Substitutions in a nanobody against a Ramlibacter surface antigen domain protein

The target was a surface antigen domain-containing protein from Ramlibacter.

Target sequence: MQPLAWTLLAGLGVACPLAWSQGVRSAQDTPLAMFDDEDIRLMQGAIQQALDSGQRVEWRNDKTRSRGTATPSPAATENCRNLAVENRHKSKVGNMKYQFCKVDGTWKAVS

Starting nanobody, numbered sequentially along the chain: QVQLQESGGGLVQAGGSLRLSCAASGNISSILMIGWYRQAPGKEREFVAAIIGDDLIAYADSVKGRFTISRDNAKNTVYLQMNSLKPEDTAVYYCASGSRIYWGQGTQVTVSS

Backbone model:
């Protein structure tokens, strides 16, 4: 079927609204769900580095076309840092937010 | 290798609760990520929640605040506690490792109004 012009089959048809196709993307729009073990390991390493340094860290895996960032910011509690995590897999983007607090020298997610 | 088996599904009224279990046959502590996914009739499988390590947790927006994922390494099990269930949560629920090479048969959750 070679639809040239949206002939718009008003009389025959079926118009499929474009918004409808976007609703089907929910599983595909969660990059974390598409990450392989190396992607997850890279993401974990970036999170650790960002929490330790207080600086934004990027990671990337060209094999899977996955990447992400971990962006820390101050939390109200001095032992803690807020962390914004952006993940990307191909064209899909997902965002997560965490608070981490340092417990016995180790960062632990508290929310 | 590690095999995962879901259980705990059932029929529940809206507003009710269920706890799903994902039991591992091997050493669950060697798995970086365990995730829950669901598939409603006529829809694609979608992400619900994941736990990475012991405490790094992600939720889909549609379940955040209502569902809680947790891991018990001594029992080789990951749990999904589902509270405030809605008819929209009706689906077959699956657990999988982060590689998603291995999927169980799933457990049916049906939420009636």
């Amino acid at each position: 079927m070679q639809p040239l012009a949206w002939t718009l089959l008003a009389g025959l048809g079926v118009a499929c609204p474009l918004a409808w196709s976007q609703g089907v993307r929910s599983a595909q729009d969660t990059p974390l769900a598409m990450f392989d073990d190396e992607d997850i390991r890279l993401m974990q390493g970036a999170i650790q580095q960002a929490l330790d340094s207080g600086q934004r860290v990027e990671w990337r895996n060209d094999k899977t076309r996955s990447r992400g960032t971990a962006t820390p910011s101050p939390a109200a509690t001095e032992n803690c840092r807020n962390l914004a995590v952006e993940n990307r897999h191909k064209s899909k983007v997902g965002n997560m937010k965490y608070q981490f607090c340092k417990v016995d020298g180790t960062w632990k997610a508290v929310s | 290798q590690v095999q995962l088996q879901e259980s705990g599904g059932g029929l529940v009224q809206a507003g009710g609760s269920l706890r799903l279990s994902c039991a591992a046959s091997g050493n669950i502590s060697s798995i970086l990520m365990i995730g829950w996914y669901r598939q409603a009739p006529g829809k694609e499988r979608e992400f619900v929640a994941a736990i990475i390590g012991d405490d790094l947790i992600a939720y889909a927006d549609s379940v955040k605040g209502r569902f809680t994922i947790s891991r018990d390494n001594a029992k080789n099990t990951v749990y999904l506690q589902m509270n405030s269930l809605k008819p929209e949560d009706t689906a077959v629920y699956y657990c999988a490792s982060g590689s998603r090479i291995y999927w169980g048969q799933g457990t049916q959750v049906t939420v009636s109004s």

All structures and effects on binding described here were predicted by computation, and none was measured in an experiment.

The first variant changed two residues in the binder's CDR2 loop, Asp55 to Met and Leu56 to Tyr. Asp55 had hydrogen-bonded to the backbone of target Ala109, while Leu56 had rested against target Tyr98 and Phe100. Predicted affinity fell far below that of the starting design, which remained the running best. The variant could not be placed reliably on the target. Losing the aspartate's hydrogen bond may have contributed, though the tyrosine's added bulk could also have mattered.

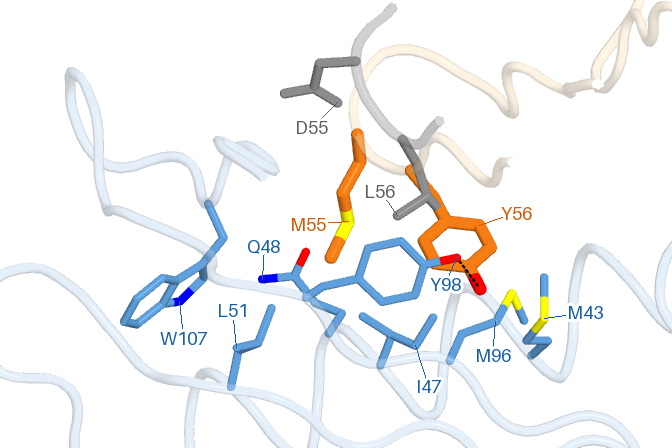
Binder Asp55 to Met and Leu56 to Tyr, with old side chains gray, new ones orange, and target residues, including Ile47, Tyr98 and Trp107, blue. Dashes in these pictures mark polar contacts in a single prediction; some don't hold up in repeat predictions, and the text doesn't count them.

The next substitution was Met33 to Ile in the binder's CDR1, where methionine had lain against target Leu32 and Ile40. It was predicted to impair binding severely and was dropped. No dependable arrangement of the complex emerged. Isoleucine is also hydrophobic, but it is shorter and branched, so it may have lacked the reach and flexibility to fit this patch.

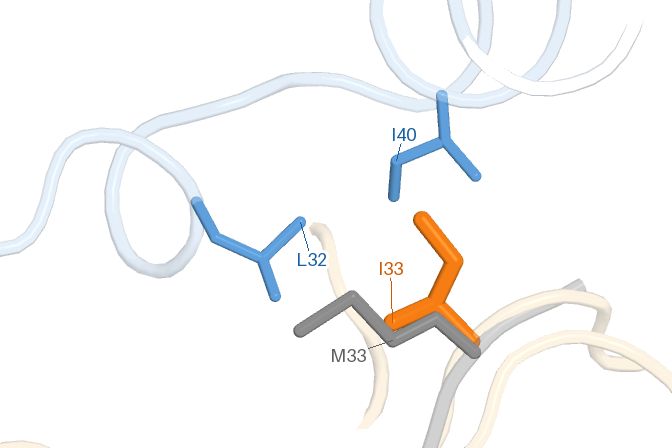
Binder Met33 to Ile beside target Leu32 and Ile40, with the variant laid onto the earlier pose.

Binder Ala50 to Arg in CDR2 was paired with Ser99 to Leu in CDR3. Ala50 had only grazed target Leu32, as Ser99 had target Asp37. Predicted affinity fell sharply, and neither substitution was kept. The binder's position became uncertain. Light contact need not mean spare room, and either larger side chain might have crowded the interface.

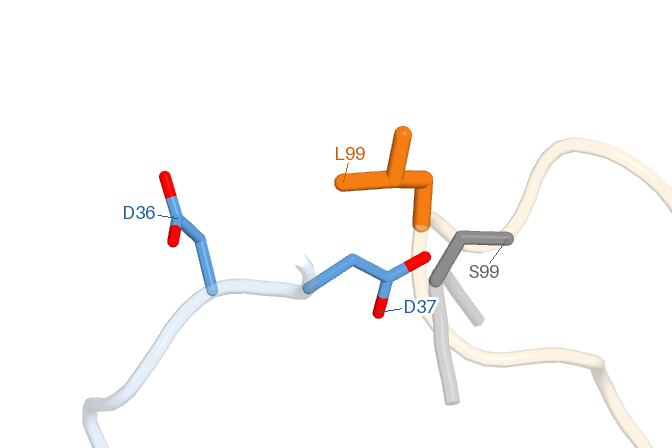
Binder Ser99 to Leu near target Asp36 and Asp37.

Binder Met33 to Leu again replaced the side chain touching target Leu32 and Ile40. Predicted affinity fell, though less steeply than with isoleucine, and methionine stayed. This complex was also too uncertain to interpret in detail. Since both branched replacements lost ground, the site probably depended on side-chain shape as well as hydrophobicity.

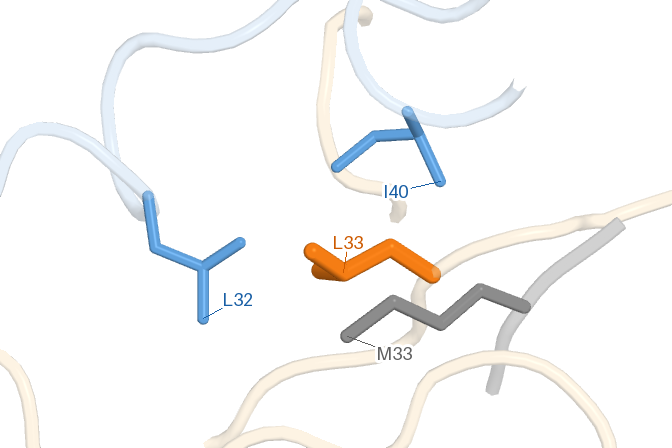
Binder Met33 to Leu with target Leu32 and Ile40.

Another variant combined binder Ile52 to Tyr with Ser99 to Asn. Ile52, in CDR2, had nestled among target Leu32, Ile40 and Gln44, while Ser99 had brushed target Asp37. The pair was predicted to impair binding greatly and was discarded. No trustworthy contacts could be assigned, but an aromatic ring may have been too large for the space isoleucine occupied.

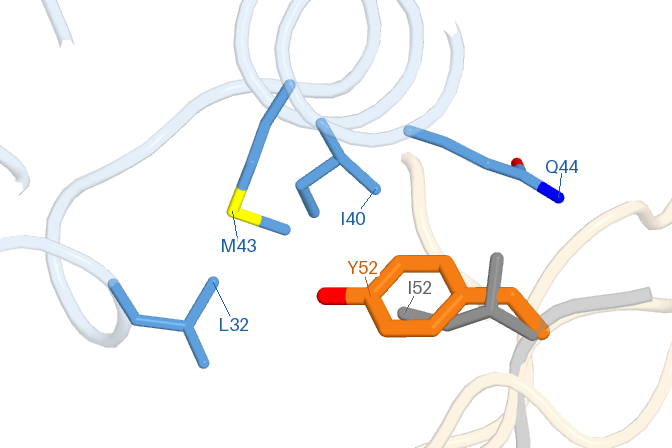
Binder Ile52 to Tyr among target Leu32, Ile40, Met43 and Gln44.

Binder Ala50 to Ser and Asp55 to Gly came next, at residues that had supplied a faint contact with target Leu32 and the hydrogen bond to target Ala109, respectively. A large fall in predicted affinity left the starting design as the running best. The variant had no well-defined binding position. Glycine removed a hydrogen-bonding side chain and may have loosened CDR2, while serine's hydroxyl may have been ill suited to a neighboring leucine.

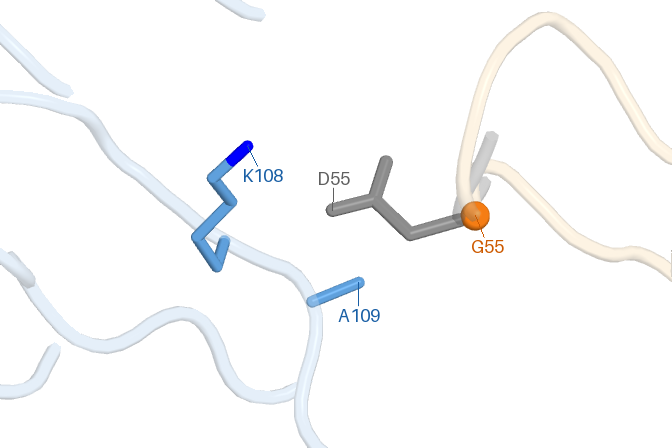
Binder Asp55 to Gly near target Lys108 and Ala109, with the variant laid onto the earlier pose.

In the binder's CDR3, Ser99 to Lys was combined with Arg100 to Asn. Ser99 had scarcely reached target Asp37, whereas Arg100 had leaned on target Ala33 and hydrogen-bonded to the backbone of Ala33 and Phe35. Predicted affinity rose, and this variant became the running best. The binder shifted, with Lys99 lying against target Met34, Asn100 making no consistent contact, and Leu56 losing touch with target Phe100. Lysine's length and its charge near an acidic stretch of the target may have helped, but the two substitutions were not tested separately here.

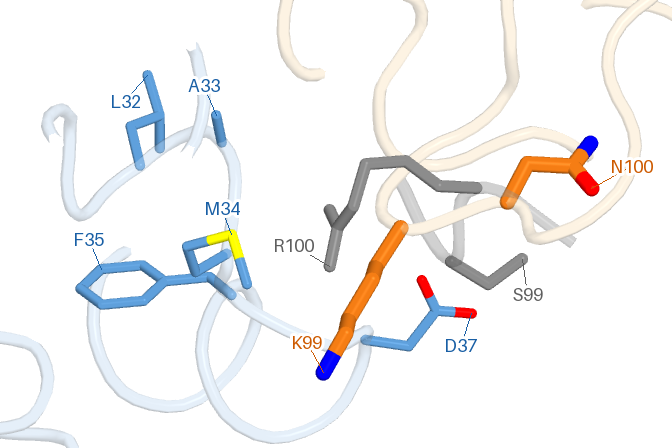
Binder Ser99 to Lys and Arg100 to Asn with target Ala33, Met34, Phe35 and Asp37.

On that background, binder Ile52 to Arg was tried with Ile57 to Trp. Ile52 had contacted target Leu32, Ile40 and Gln44, and the backbone of Ile57 had hydrogen-bonded to target Tyr98. Predicted affinity fell steeply, so both isoleucines stayed. The complex could not be modelled with confidence. Burying a charge among largely hydrophobic residues was one plausible cost, and accommodating tryptophan was another.

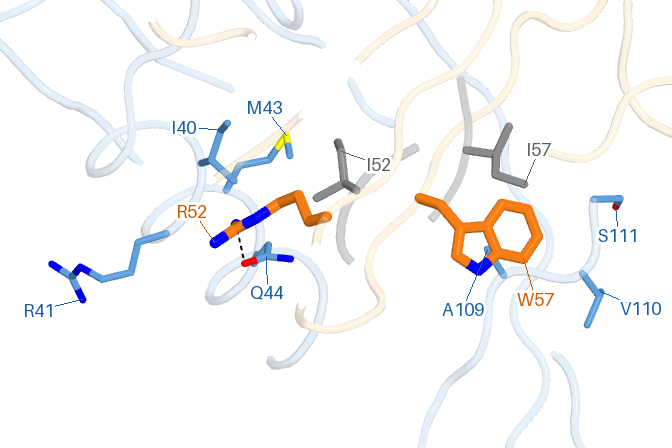
Binder Ile52 to Arg and Ile57 to Trp with target residues including Ile40, Gln44, Ala109 and Val110.

Binder Ile52 to Tyr then appeared with Asp55 to Leu, altering both the residue seated against target Leu32, Ile40 and Gln44 and the one bonded to target Ala109. This combination was predicted to impair binding heavily and was set aside. No reliable placement was found. Tyrosine had now featured in two poor variants, consistent with crowding, although leucine's inability to form the side-chain hydrogen bond offered a second explanation.

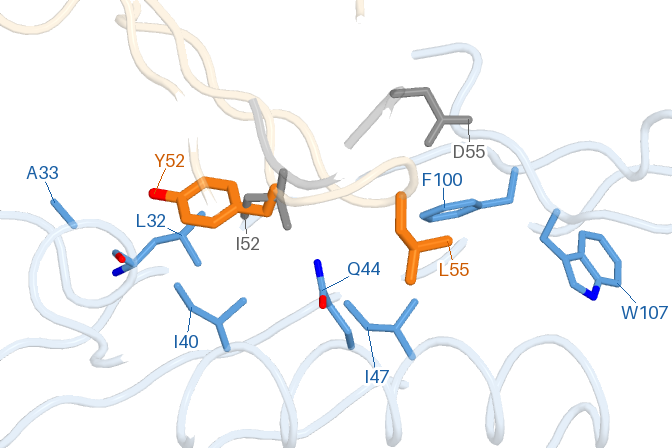
Binder Ile52 to Tyr and Asp55 to Leu with target residues including Leu32, Ile40, Gln44 and Phe100.

The following variant carried binder Lys99 to Glu and Ile101 to Lys, both in CDR3. Lys99 had touched target Met34, and Ile101 had no regular partner. Predicted affinity fell a long way, leaving the running best unchanged. In a shifted complex, Lys101 grazed target Ala33, while Glu99 made a salt bridge with target Arg41 and a backbone hydrogen bond to target Asp37. However, Glu99 also pressed against that aspartate, and repulsion between the two negative charges may have outweighed the new bonds.

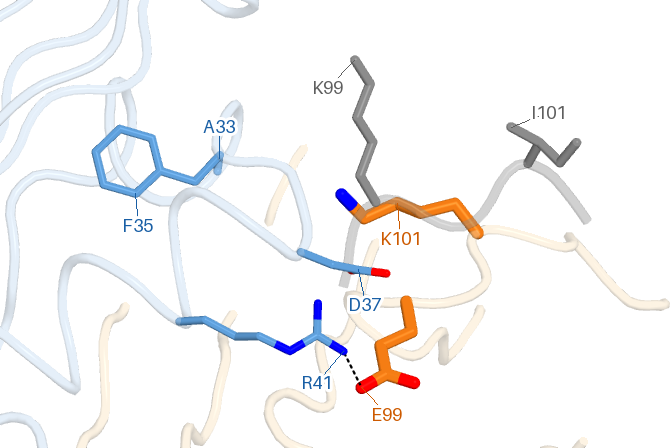
Binder Lys99 to Glu and Ile101 to Lys near target Ala33, Asp37 and Arg41, with the old binder laid onto the new pose.

Binder Ile52 to Val was paired with Lys99 to Met. The isoleucine had met target Leu32, Ile40 and Gln44, and the lysine target Met34. The pair was predicted to impair binding and was not carried forward. Val52 retained target Leu32 and Gln44 but no longer reached Ile40, while Met99 settled against target Phe35 and Asp36. A small gap in the hydrophobic packing, the loss of positive charge, or both could have been responsible.

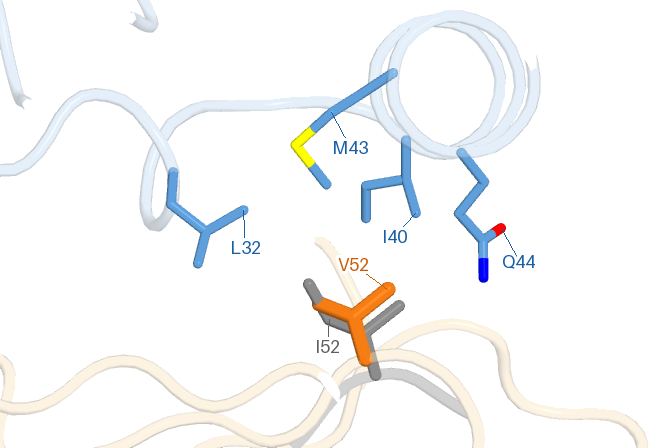
Binder Ile52 to Val among target Leu32, Ile40, Met43 and Gln44.

Next, the binder's own Leu32 to Phe, in CDR1, accompanied Asp55 to Arg. The leucine had lain across Asp37, Ile40 and Arg41 on a target helix, and the aspartate had bonded to target Ala109. Predicted affinity fell drastically, and the variant was dropped. Its binding position was unresolved. Phenylalanine may have been too bulky against the helix, and arginine may have been repelled by nearby target Lys108.

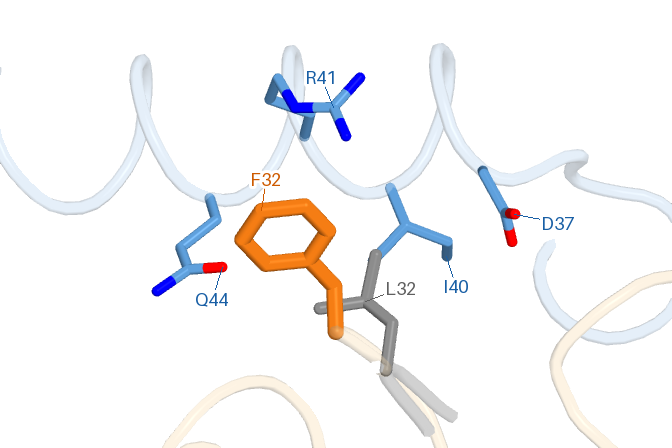
Binder Leu32 to Phe facing target Asp37, Ile40, Arg41 and Gln44.

Binder Leu32 to Phe was also combined with Ile52 to Phe. Both original side chains had touched target Ile40, the leucine alongside target Asp37 and Arg41, the isoleucine alongside target Leu32 and Gln44. The two were predicted to impair binding severely, and neither was retained. No convincing complex resulted, perhaps because two rings aimed at the same helix prevented a close approach.

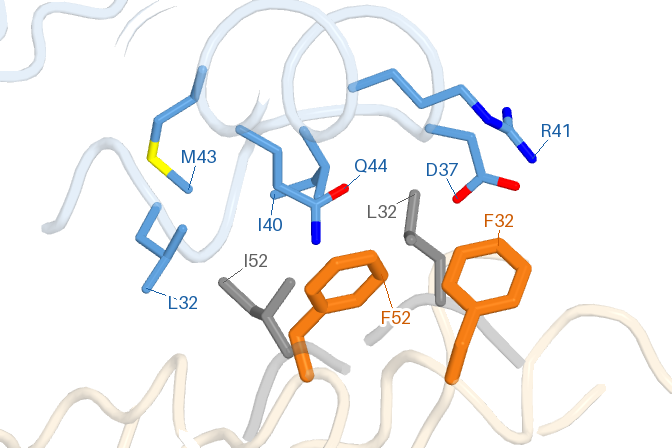
Binder Leu32 to Phe and Ile52 to Phe around target Leu32, Asp37, Ile40 and Gln44, with the variant laid onto the earlier pose.

Binder Leu32 to Pro came with Asn100 to Arg, which restored the starting residue there. Leu32 had covered target Asp37, Ile40 and Arg41, while Asn100 had lacked a stable contact. Predicted affinity rose greatly, and both substitutions joined Lys99 in the running best. Pro32 kept the leucine's partners, and Arg100 made no lasting contact. Elsewhere, binder Tyr37 gained contact with target Ala33, binder Glu44 hydrogen-bonded to target Ser26, and binder Ile52 reached target Met43. A compact, rigid proline may have let the whole binder seat better, although arginine's share could not be separated.

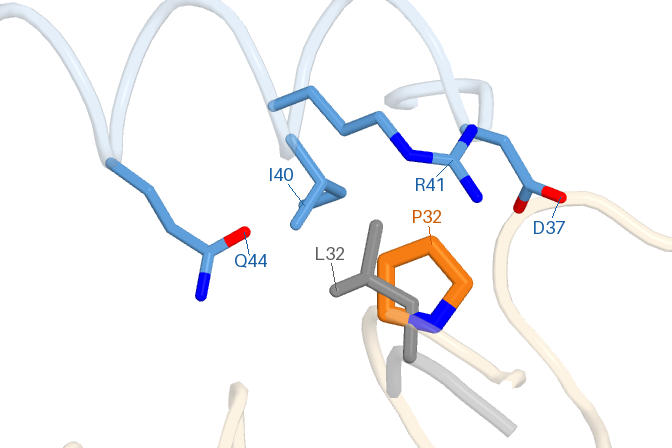
Binder Leu32 to Pro facing target Asp37, Ile40, Arg41 and Gln44.

Binder Ile57 to Pro changed a residue that had hydrogen-bonded to target Tyr98 through its backbone. This was predicted to improve binding, and Pro57 entered the running best. The bond survived, presumably through the carbonyl, since proline has no backbone NH. Binder Asp55 lost its bond to target Ala109, and binder Lys99 lost a backbone bond with target Phe35. The contacts therefore did not explain the gain, though proline may have stiffened CDR2 in a suitable shape.

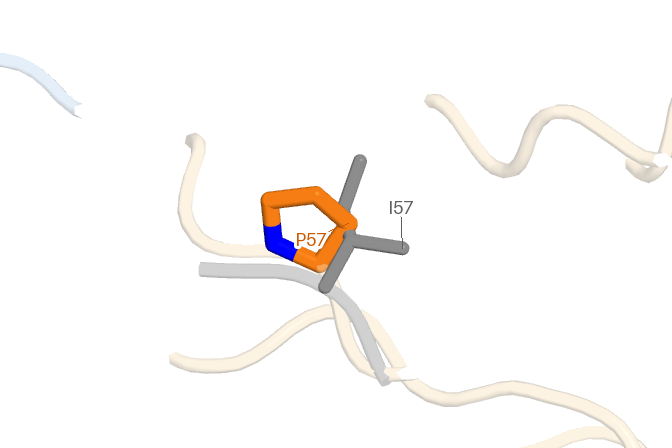
Binder Ile57 to Pro, with no target residue close enough to be drawn.

Binder Pro32 to Leu and Pro57 to Leu were then made together. Pro32 had sat against target Asp37, Ile40 and Arg41, and Pro57 had bonded to target Tyr98. Predicted affinity fell sharply, so the prolines stayed. The leucines preserved those local contacts, and binder Asp55 and Arg100 regained hydrogen bonds to target Ala109 and Ala33, respectively. In the binder's framework, however, Glu44 lost its hold on target Ser26, and Arg45 its backbone bond with target Ala27. This suggested that one or both prolines influenced how distant parts of the interface met.

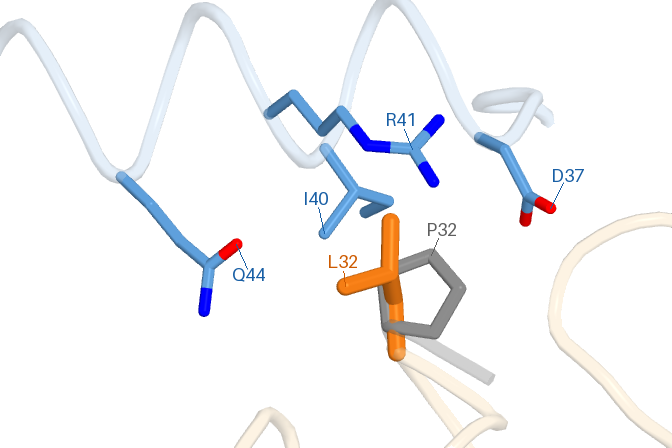
Binder Pro32 to Leu facing target Asp37, Ile40, Arg41 and Gln44.

Binder Leu56 to Tyr was tried alone, at a residue that touched both target Tyr98 and Phe100 in the running best. Predicted affinity fell, and leucine was kept. Tyr56 held both contacts and added target Ile47, so lost packing did not account for the result. The larger ring or its polar hydroxyl may have suited this hydrophobic surface less well.

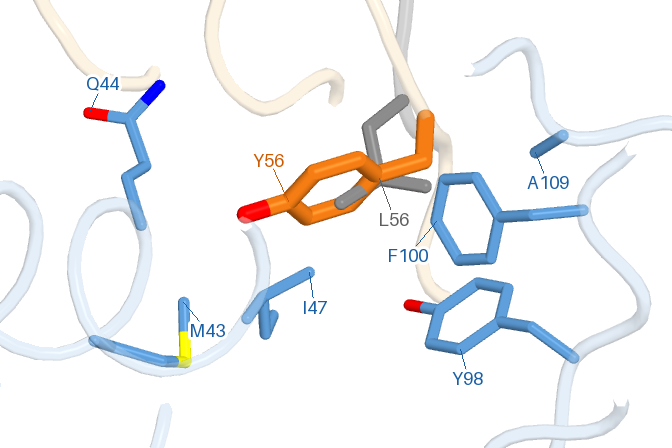
Binder Leu56 to Tyr with target residues including Ile47, Tyr98 and Phe100.

The best design overall carried Leu32 to Pro, Ile57 to Pro and Ser99 to Lys. Its predicted affinity was far above that of the starting nanobody, and its interface was modelled with confidence.

Final sequence: QVQLQESGGGLVQAGGSLRLSCAASGNISSIPMIGWYRQAPGKEREFVAAIIGDDLPAYADSVKGRFTISRDNAKNTVYLQMNSLKPEDTAVYYCASGKRIYWGQGTQVTVSS

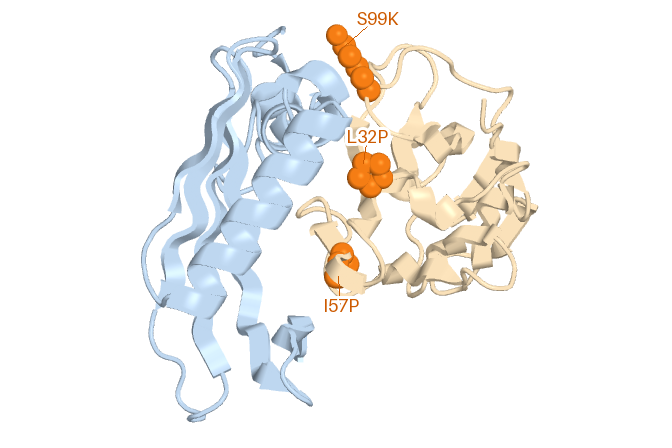
The whole final complex, with the target pale blue, the binder pale orange, and side chains that differ from the start as orange spheres.

The predictions favored closely fitting, nonaromatic hydrophobic residues against the target's helices: binder Pro32 on target Asp37, Ile40 and Arg41, Met33 on target Leu32 and Ile40, and Ile52 on target Leu32, Met43 and Gln44. Along the target's strands, they favored binder Leu56 against Tyr98 and Phe100, a backbone hydrogen bond from Pro57 to target Tyr98, and an acidic Asp55, which ended in a salt bridge with target Lys108. Lysine was the preferred residue among those tried at binder position 99, although it was never changed alone. The binder's framework, which was not varied, completed the interface, with Tyr37 and Phe47 around target Ala33, and Glu44 and Arg45 bonding to target Ser26 and Ala27.

The predictions argued most directly against branched replacements for binder Met33 and tyrosine in place of Leu56. With the caution due to paired substitutions, they also disfavored aromatic rings at binder positions 32 and 52, arginine or the smaller valine at 52, replacement of Ala50 or Asp55, and a negative charge at 99 beside target Asp37. Overall, they appeared to reward snug side chains and proline-stiffened loops more than added bulk or extra contacts.